The starting design is an antibody Fv modelled against an AMP-activated protein kinase glycogen-binding domain-containing protein from Planctomycetota. It sits across several of the target's strands and an adjoining loop.

Target sequence: MAMKIEEISEPIRVLADCTGGKVTPVRFRWGPRTYVIDAVNGQWTDRSGDTYALHYSVQVGDETYYIHFAAGDVQWWLDRVVLEG

Starting design: VH: QVQLVESGGGVVRPGRSLRLSCAASGFTFSDYSMNWVRQAPGKGLEWVAYISSDGSEKYYRDSVKGRFTISRDDSKNTLYLQMNSLRTEDTAVYYCARGVVFKTVDADWAVKLNVWGLGTTVTVSS VL: DIVMTQSPLSLSVTPGEPASISCRSSQSVETEDDFNFLDWYLQKPGHSPQLLIYLGSIRASGVPDRFSGSGSGTEYTLKISRVEAEDVGVYYCMQSLAIPFTFGQGTKLEIK

Structure prediction before any mutation:
Amino acid sequence: MAMKIEEISEPIRVLADCTGGKVTPVRFRWGPRTYVIDAVNGQWTDRSGDTYALHYSVQVGDETYYIHFAAGDVQWWLDRVVLEG
Amino acid sequence: QVQLVESGGGVVRPGRSLRLSCAASGFTFSDYSMNWVRQAPGKGLEWVAYISSDGSEKYYRDSVKGRFTISRDDSKNTLYLQMNSLRTEDTAVYYCARGVVFKTVDADWAVKLNVWGLGTTVTVSS
Amino acid sequence: DIVMTQSPLSLSVTPGEPASISCRSSQSVETEDDFNFLDWYLQKPGHSPQLLIYLGSIRASGVPDRFSGSGSGTEYTLKISRVEAEDVGVYYCMQSLAIPFTFGQGTKLEIK
């Protein structure tokens, strides 16, 4: 089984559920399309200096998207897409 | 199990006051925004008021501003609606509803009302 | 205020047949990033409302997949692919883009 990864590194717009002070992405827009997140498969936090990044692996249909929130820039990023599962 | 139960409804004359309560159970009340929605007899749904999870933001429909006050006591898991200077047009079933808030980094936001109470009836008549 | 207008206001459907309910807003309820701040609720006879669809198209937990939501901007549609007896009630759309949050007038669905 071959996994295909596309490195993207592009800004995106994210709508997040903010229940209980947690940040859970539920939709994002990349280019002309809006993507509905079916599930958050994993999440982790990276810290660097006086800032941090919230990372998510999210399921959209049969594909996995890696996105993160860079707190220092107040900006969401699409890092990569894993195709063929 | 997640539950909301309203109380405090009744029959009152115009100009009087009532205080509605909504008891929450089965979830962390302080995590959620809360709303009041009403339904006049034979009519549709009408949003009345919103309070944010930390209580710092409160919004009202124009027809109740200055007369109604939404509040929450997170230590009692209870939402309130203080209704003063009641009018006949306030006659309705009042529902409390739990709101999930979605946000963008540009301060756009939405709410879904994913848990509703059973309703309490307020009748304002001469 | 954003006015939400539903059509039809009433419909009778034979069990097993599809149904479609429209909701039109007086101004866009979609953000600049195409996030749709539009929900659908069902109020069954004698019950409080329940959430069916949120953010235009996402089914709430426990809602059967025969329900689907679509649309953009000012035009939104709720579809039921095969109506069942338990679907009877009044359907409401609601926008949450702007305060005050506003509902449509409701669409009463009955079984013929």

Numbering is sequential along each chain, and binder residues are marked heavy or light. In CDR-H3, heavy Val101 and Lys103 form backbone hydrogen bonds with target Cys18 and Ala16, while CDR-H1 rests on target Thr19 and Gly20. Side chains from both antibody chains gather around target Leu15, and aspartates pair with target Arg13 and Arg29. Nothing here is measured in a laboratory: every structure and every effect comes from computational prediction. Each round is compared with the parent sequence, meaning the best design up to that point.

Round 1 mutates light Asp33 to Tyr in CDR-L1, where the aspartate lies against target Arg13 and forms a salt bridge with it. The predicted outcome is a loss of binding. The tyrosine still touches target Arg13, hydrogen-bonds to it and adds a backbone hydrogen bond with target Arg29. These neutral contacts apparently do not replace a short acidic side chain, and the mutation is dropped.

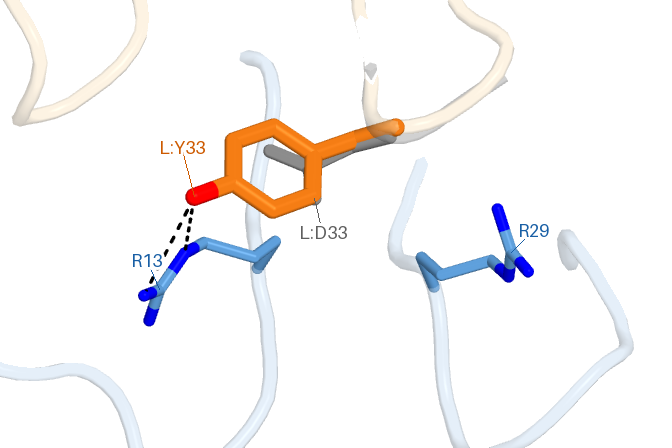
Light Asp33 to Tyr, with the old side chain in gray, the new one in orange, and target Arg13 and Arg29 in blue. The close-ups each come from a single predicted structure, whose polar contacts are dashed; the description keeps to bonds found in a majority of the models.

Round 2 evaluates heavy Phe102 to His, at a CDR-H3 position whose ring covers target Leu15, Ala16, Asp17 and Val26. This variant is predicted to bind far more weakly than the parent sequence. Histidine keeps most of those neighbours but loses target Ala16. The smaller, more polar ring is probably a poor match for this largely hydrophobic patch.

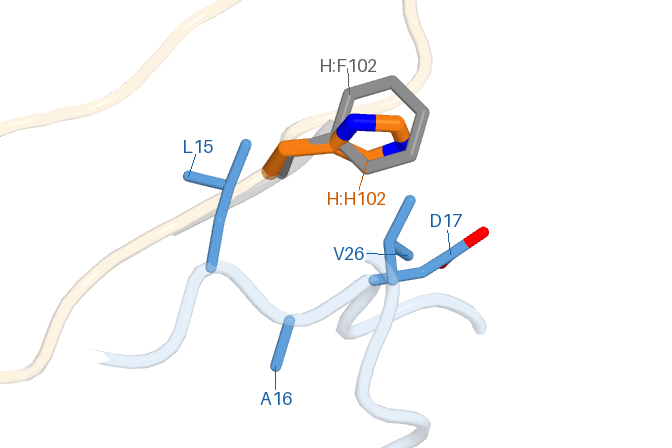
Heavy Phe102 to His, with target Leu15, Ala16, Asp17 and Val26.

Round 3 changes light Phe37 to Lys in CDR-L1, replacing a ring that rests on target Leu15. With this mutation, the binder is expected to bind much worse than the parent sequence. The lysine finds no stable partner. Light Asp34 gains a backbone hydrogen bond to target Arg27, but heavy Phe102, heavy Thr104 and light Phe35 lose contact with target Ala16, Leu15 and Phe28, respectively. This suggests that the ring supports packing across both chains.

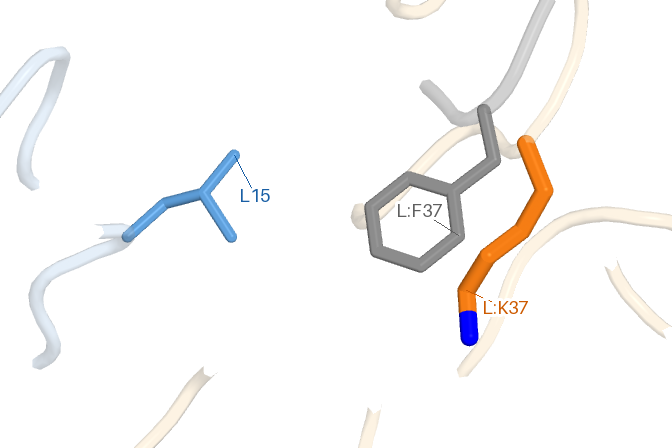
Light Phe37 to Lys, beside target Leu15.

Round 4 mutates heavy Asp106 to Asn in CDR-H3, where the aspartate forms a salt bridge with target Arg13. The computed result is weaker binding. Asparagine makes no lasting contact with the target, although light Asp34 now leans on target Arg29. Since the amide is about the same size as the acid, the missing charge is the likely cause.

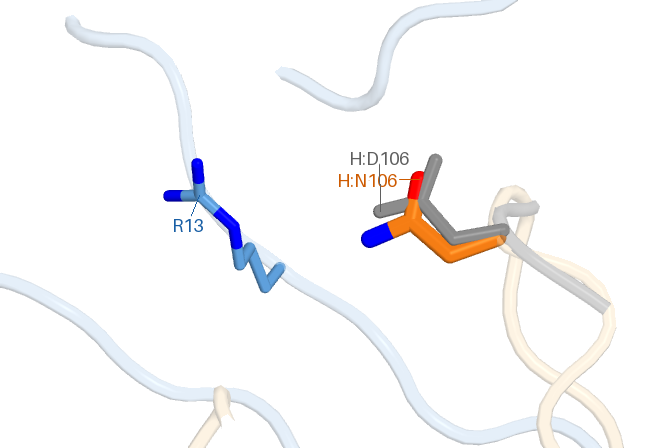
Heavy Asp106 to Asn, beside target Arg13.

Round 5 tests light Phe101 to Pro, at a CDR-L3 position with no persistent target contact. The variant is modelled as binding more weakly than the parent sequence. Proline does not engage the target either, so the contacts leave the result unexplained. An effect on loop shape or on packing between the chains is possible.

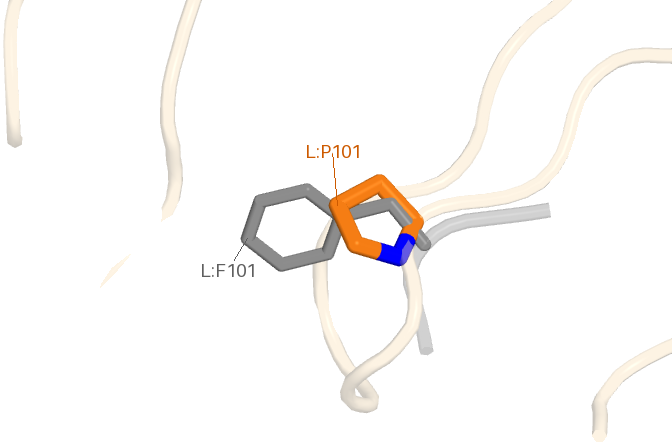
Light Phe101 to Pro, with no target residue near enough to draw.

Round 6 changes light Glu32 to Lys in CDR-L1, where the glutamate has a backbone hydrogen bond with target Arg29. Carrying the lysine, the binder is predicted to bind better, and it becomes the parent sequence. The hydrogen bond remains, and the new positive charge lies near target Arg13. Like charges ordinarily repel, so the contacts do not explain the gain. One possibility is reduced repulsion within a loop that also holds light Asp33 and Asp34.

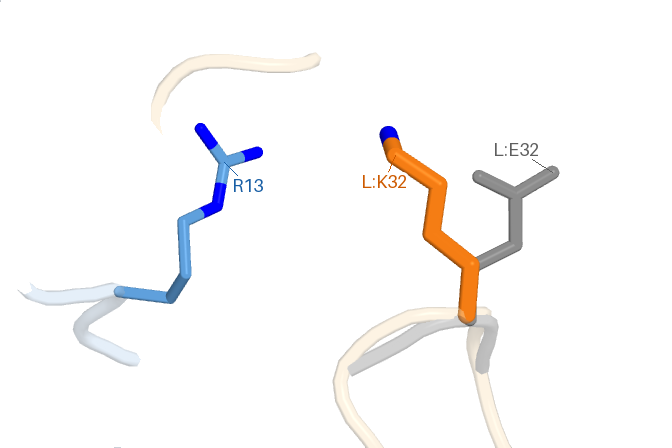
Light Glu32 to Lys, beside target Arg13.

Round 7 mutates light Asp33 to Gln, replacing the CDR-L1 salt-bridge partner of target Arg13. The outcome is a large predicted loss of binding. Glutamine touches that arginine without a charge pair, and light Asp34 now bridges to it and lies against target Arg29. Heavy Asp106 loses its salt bridge, while light Lys32 leaves target Arg13 and gives up its hydrogen bond to target Arg29. Light Asp33 thus seems to organize the surrounding charged network.

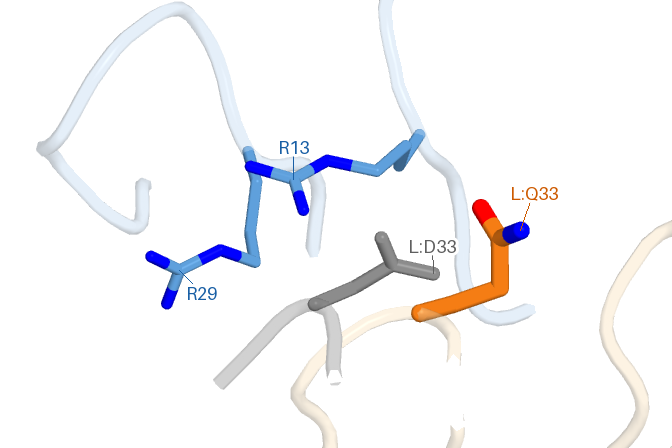
Light Asp33 to Gln, with target Arg13 and Arg29.

Round 8 evaluates light Asp33 to Glu, lengthening the acid that pairs with target Arg13 by one methylene group. This binder is computed to bind far more weakly than the parent sequence. The salt bridge survives and light Asp34 settles against target Arg29, but light Lys32 loses its backbone hydrogen bond to that residue. Charge alone appears insufficient, and the short reach of aspartate probably matters as well.

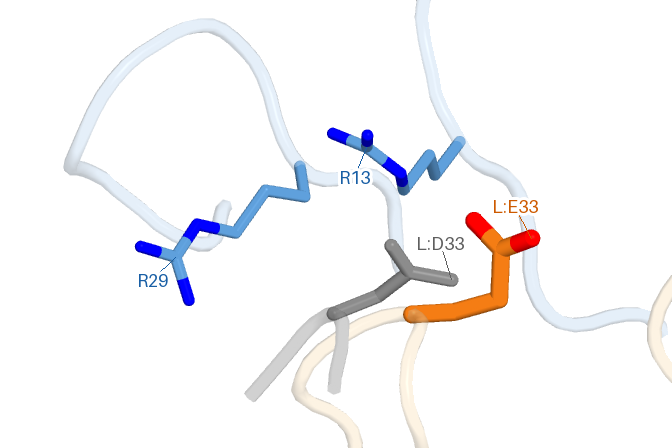
Light Asp33 to Glu, with target Arg13 and Arg29.

Round 9 changes light Leu55 to Phe in CDR-L2. The leucine touches target Leu15 and Arg27 and has a backbone hydrogen bond with the latter. With phenylalanine, predicted binding is much worse than for the parent sequence. The ring reaches the same residues, but the hydrogen bond disappears, perhaps because the added bulk shifts the loop.

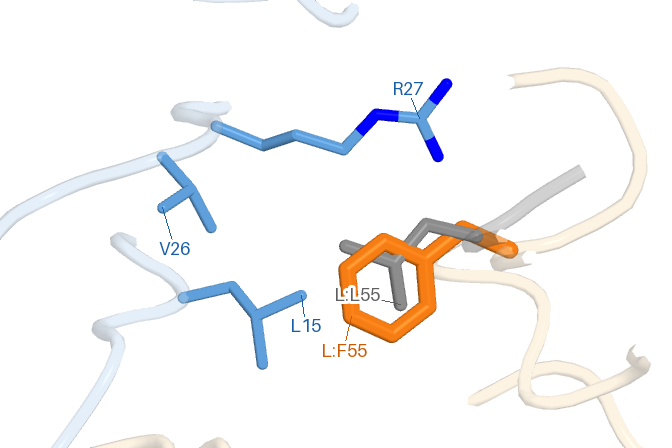
Light Leu55 to Phe, with target Leu15, Val26 and Arg27.

Round 10 mutates heavy Val101 to Met, where the CDR-H3 backbone pairs with that of target Cys18. The modelled outcome is a large loss of binding. The variant cannot be placed reliably on the target, so its contacts are unknown. Beta-branched valine favors an extended backbone and may hold this segment in shape for pairing.

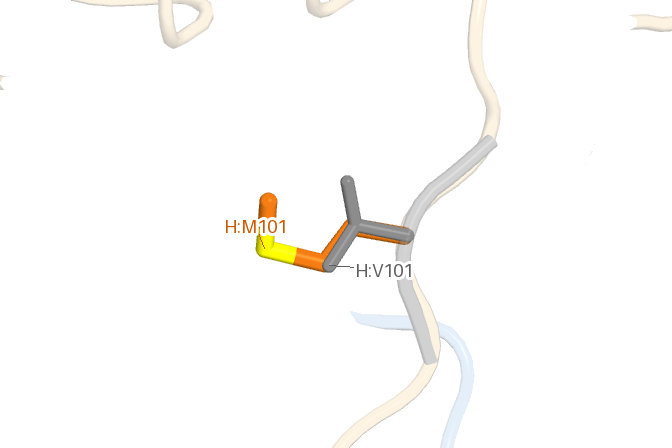
Heavy Val101 to Met, with no target residue near enough to draw.

Round 11 tests heavy Asp31 to Asn, heavy Tyr32 to Leu and light Ser57 to Arg together. The CDR-H1 residues rest on target Gly20 and Thr19, respectively, and the CDR-L2 serine grazes target Val36. The combination is expected to bind far more weakly than the parent sequence. Its modelled position is too uncertain to yield contacts, and the loss cannot be assigned to any one mutation.

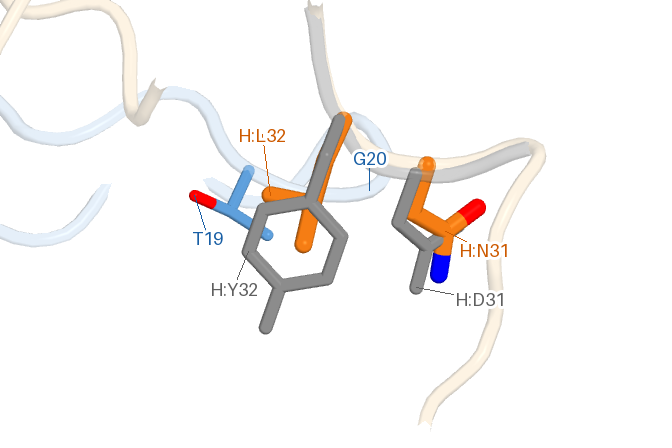
Heavy Asp31 to Asn and heavy Tyr32 to Leu, overlaid on the earlier design's pose, with target Thr19 and Gly20.

Round 12 changes light Phe35 to Tyr in CDR-L1, where the ring nestles among target Arg13, Val14, Leu15, Arg27, Phe28 and Thr34. Carrying tyrosine, the binder is predicted to bind much worse than the parent sequence. No dependable arrangement of the complex emerges. A plausible reason is that this enclosed site has neither room nor a hydrogen-bond partner for the hydroxyl.

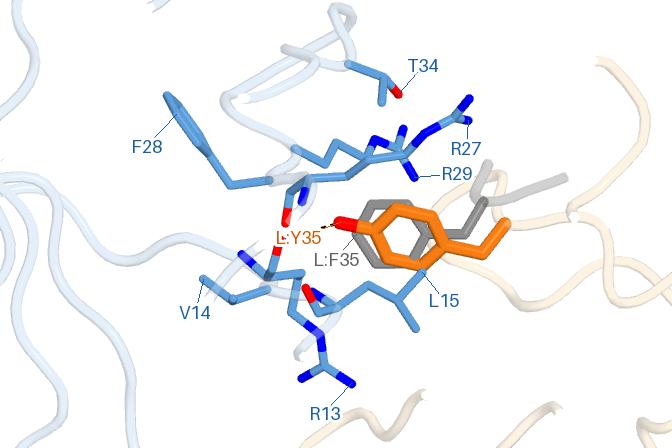
Light Phe35 to Tyr, among target Arg13, Val14, Leu15, Arg27, Phe28, Arg29 and Thr34.

Round 13 mutates heavy Phe102 to Trp, enlarging the ring over target Leu15, Ala16, Asp17 and Val26. The result is a large computed loss of binding, and the binder's placement becomes uncertain. Taken with the histidine variant, this suggests a site suited to both the size and the nonpolar character of phenylalanine.

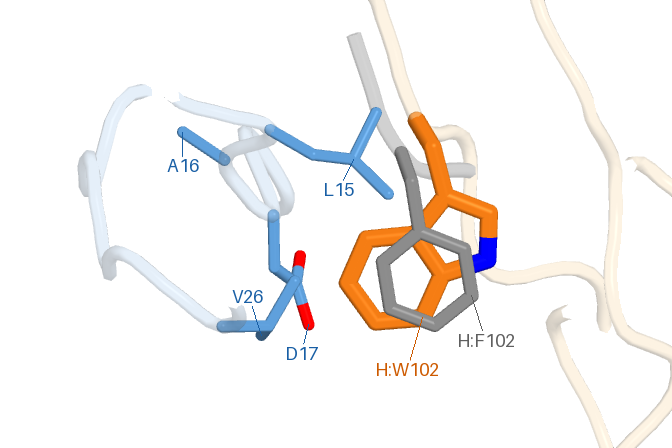
Heavy Phe102 to Trp, with target Leu15, Ala16, Asp17 and Val26.

Round 14 evaluates heavy Ala107 to Gly, at a CDR-H3 position that makes no sustained contact with the target. This variant is predicted to bind more strongly and becomes the parent sequence, with light Lys32 retained. Glycine adds no contact that would explain the gain. Its greater backbone freedom may help the loop settle around neighbouring heavy Asp106.

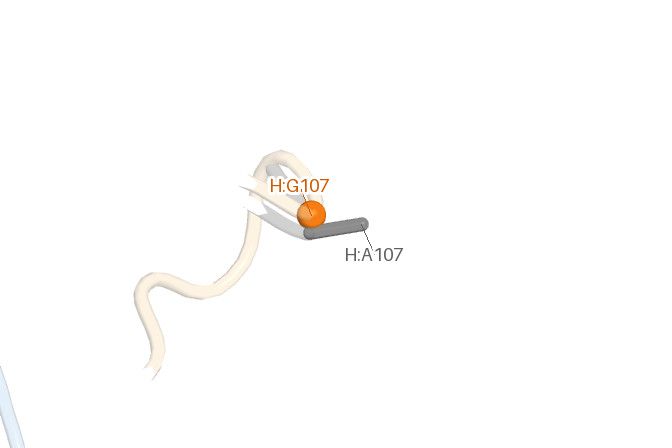
Heavy Ala107 to Gly, with no target residue near enough to draw.

Round 15 changes light Asn36 to Lys in CDR-L1, where the asparagine only brushes target Arg27. With lysine, the binder is expected to bind about as well as the parent sequence, which stays unchanged. The marginal contact disappears, so it probably contributes little.

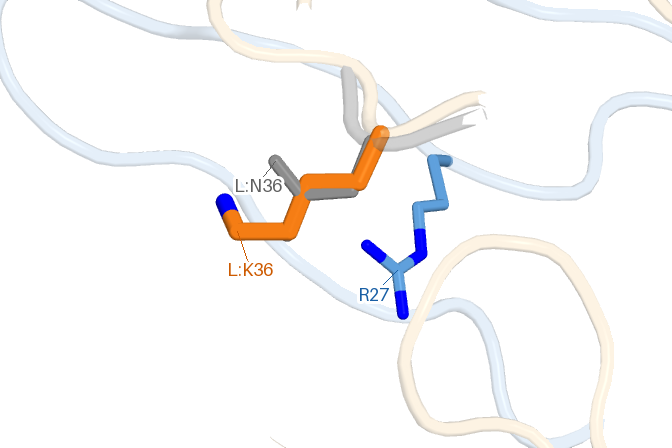
Light Asn36 to Lys, beside target Arg27.

Round 16 introduces heavy Phe102 to Trp into the loop that now holds heavy Gly107. The phenylalanine still lies over target Leu15, Ala16, Asp17 and Val26. The predicted outcome is a large loss of binding, again without a trustworthy model of the complex. Any flexibility that the glycine provides seems insufficient to accommodate the larger ring.

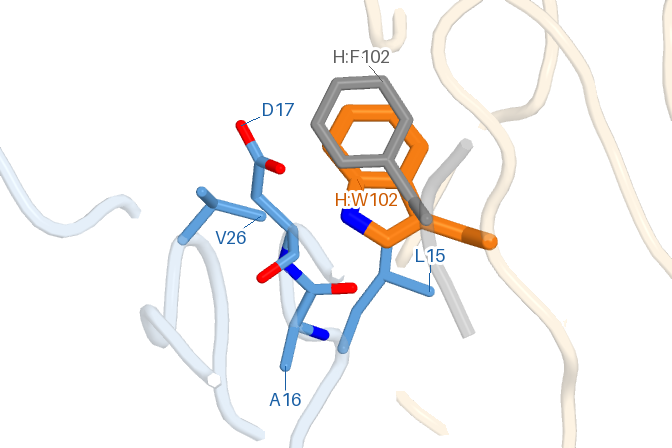
Heavy Phe102 to Trp, overlaid on the earlier design's pose, with target Leu15, Ala16, Asp17 and Val26.

Round 17 tests light Ile58 to Ser, light Leu97 to Phe and light Ala98 to Gln together. The CDR-L2 isoleucine lies against target Arg27 and Val36, while the CDR-L3 residues have no consistent target contact. This binder is computed to bind more strongly than the parent sequence, and all three mutations are carried forward. The serine trades the isoleucine's packing for a hydrogen bond to target Arg27, and light Phe97 and Gln98 remain unengaged. The new bond may help, but no variant separates it from indirect effects of the CDR-L3 changes.

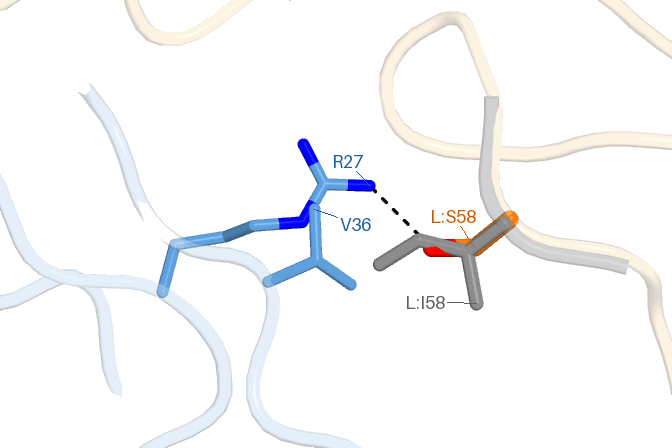
Light Ile58 to Ser, with target Arg27 and Val36.

Round 18 changes light Phe35 to Val, replacing a ring that now contacts target Val14, Leu15, Arg27, Phe28, Arg29 and Thr34. Carrying valine, the binder is modelled as binding worse than the parent sequence. Valine only skims target Leu15, Arg27 and Thr34, while light Asp33 gains a contact with target Arg29. The smaller side chain probably underfills the site, though it avoids the polar group that tyrosine brings.

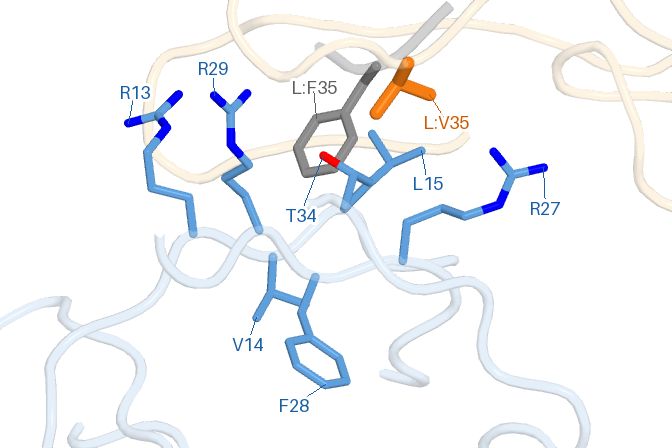
Light Phe35 to Val, among target Arg13, Val14, Leu15, Arg27, Phe28, Arg29 and Thr34.

The highest-ranked design in the series is the round 17 variant. It differs from the start by heavy Ala107 to Gly and by light Glu32 to Lys, Ile58 to Ser, Leu97 to Phe and Ala98 to Gln. It is predicted to bind far better than the starting design, and its interface is modelled with confidence.

Final design: VH: QVQLVESGGGVVRPGRSLRLSCAASGFTFSDYSMNWVRQAPGKGLEWVAYISSDGSEKYYRDSVKGRFTISRDDSKNTLYLQMNSLRTEDTAVYYCARGVVFKTVDGDWAVKLNVWGLGTTVTVSS VL: DIVMTQSPLSLSVTPGEPASISCRSSQSVETKDDFNFLDWYLQKPGHSPQLLIYLGSSRASGVPDRFSGSGSGTEYTLKISRVEAEDVGVYYCMQSFQIPFTFGQGTKLEIK

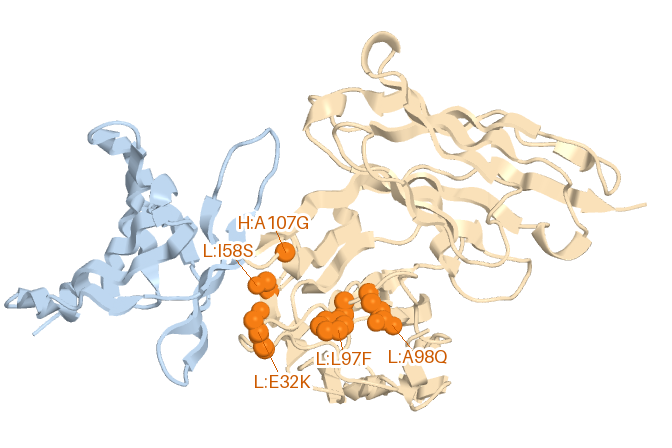
The whole final complex, with the target in pale blue, the binder in pale orange and the side chains that differ from the start as orange spheres.

Against this target, the predictions favor a closely fitted hydrophobic centre around target Leu15, with phenylalanine at heavy 102, light 35 and light 37, and leucine at light 55. Beside it, they favor a CDR-H3 backbone that pairs with target Ala16 and Cys18, with valine at heavy 101. Target Arg13 is best served by aspartates at light 33 and heavy 106. Light Asp34 pairs with target Arg29, although no alternative is tested there. The favored substitutions lie outside the hydrophobic centre: lysine at light 32, glycine at heavy 107 and, as a set, light Ser58, Phe97 and Gln98. The predictions argue against resizing the central side chains, adding polarity or charge to them, or neutralizing the aspartates that face target Arg13. Even conservative changes such as light Phe35 to Tyr and light Asp33 to Glu carry a large predicted cost.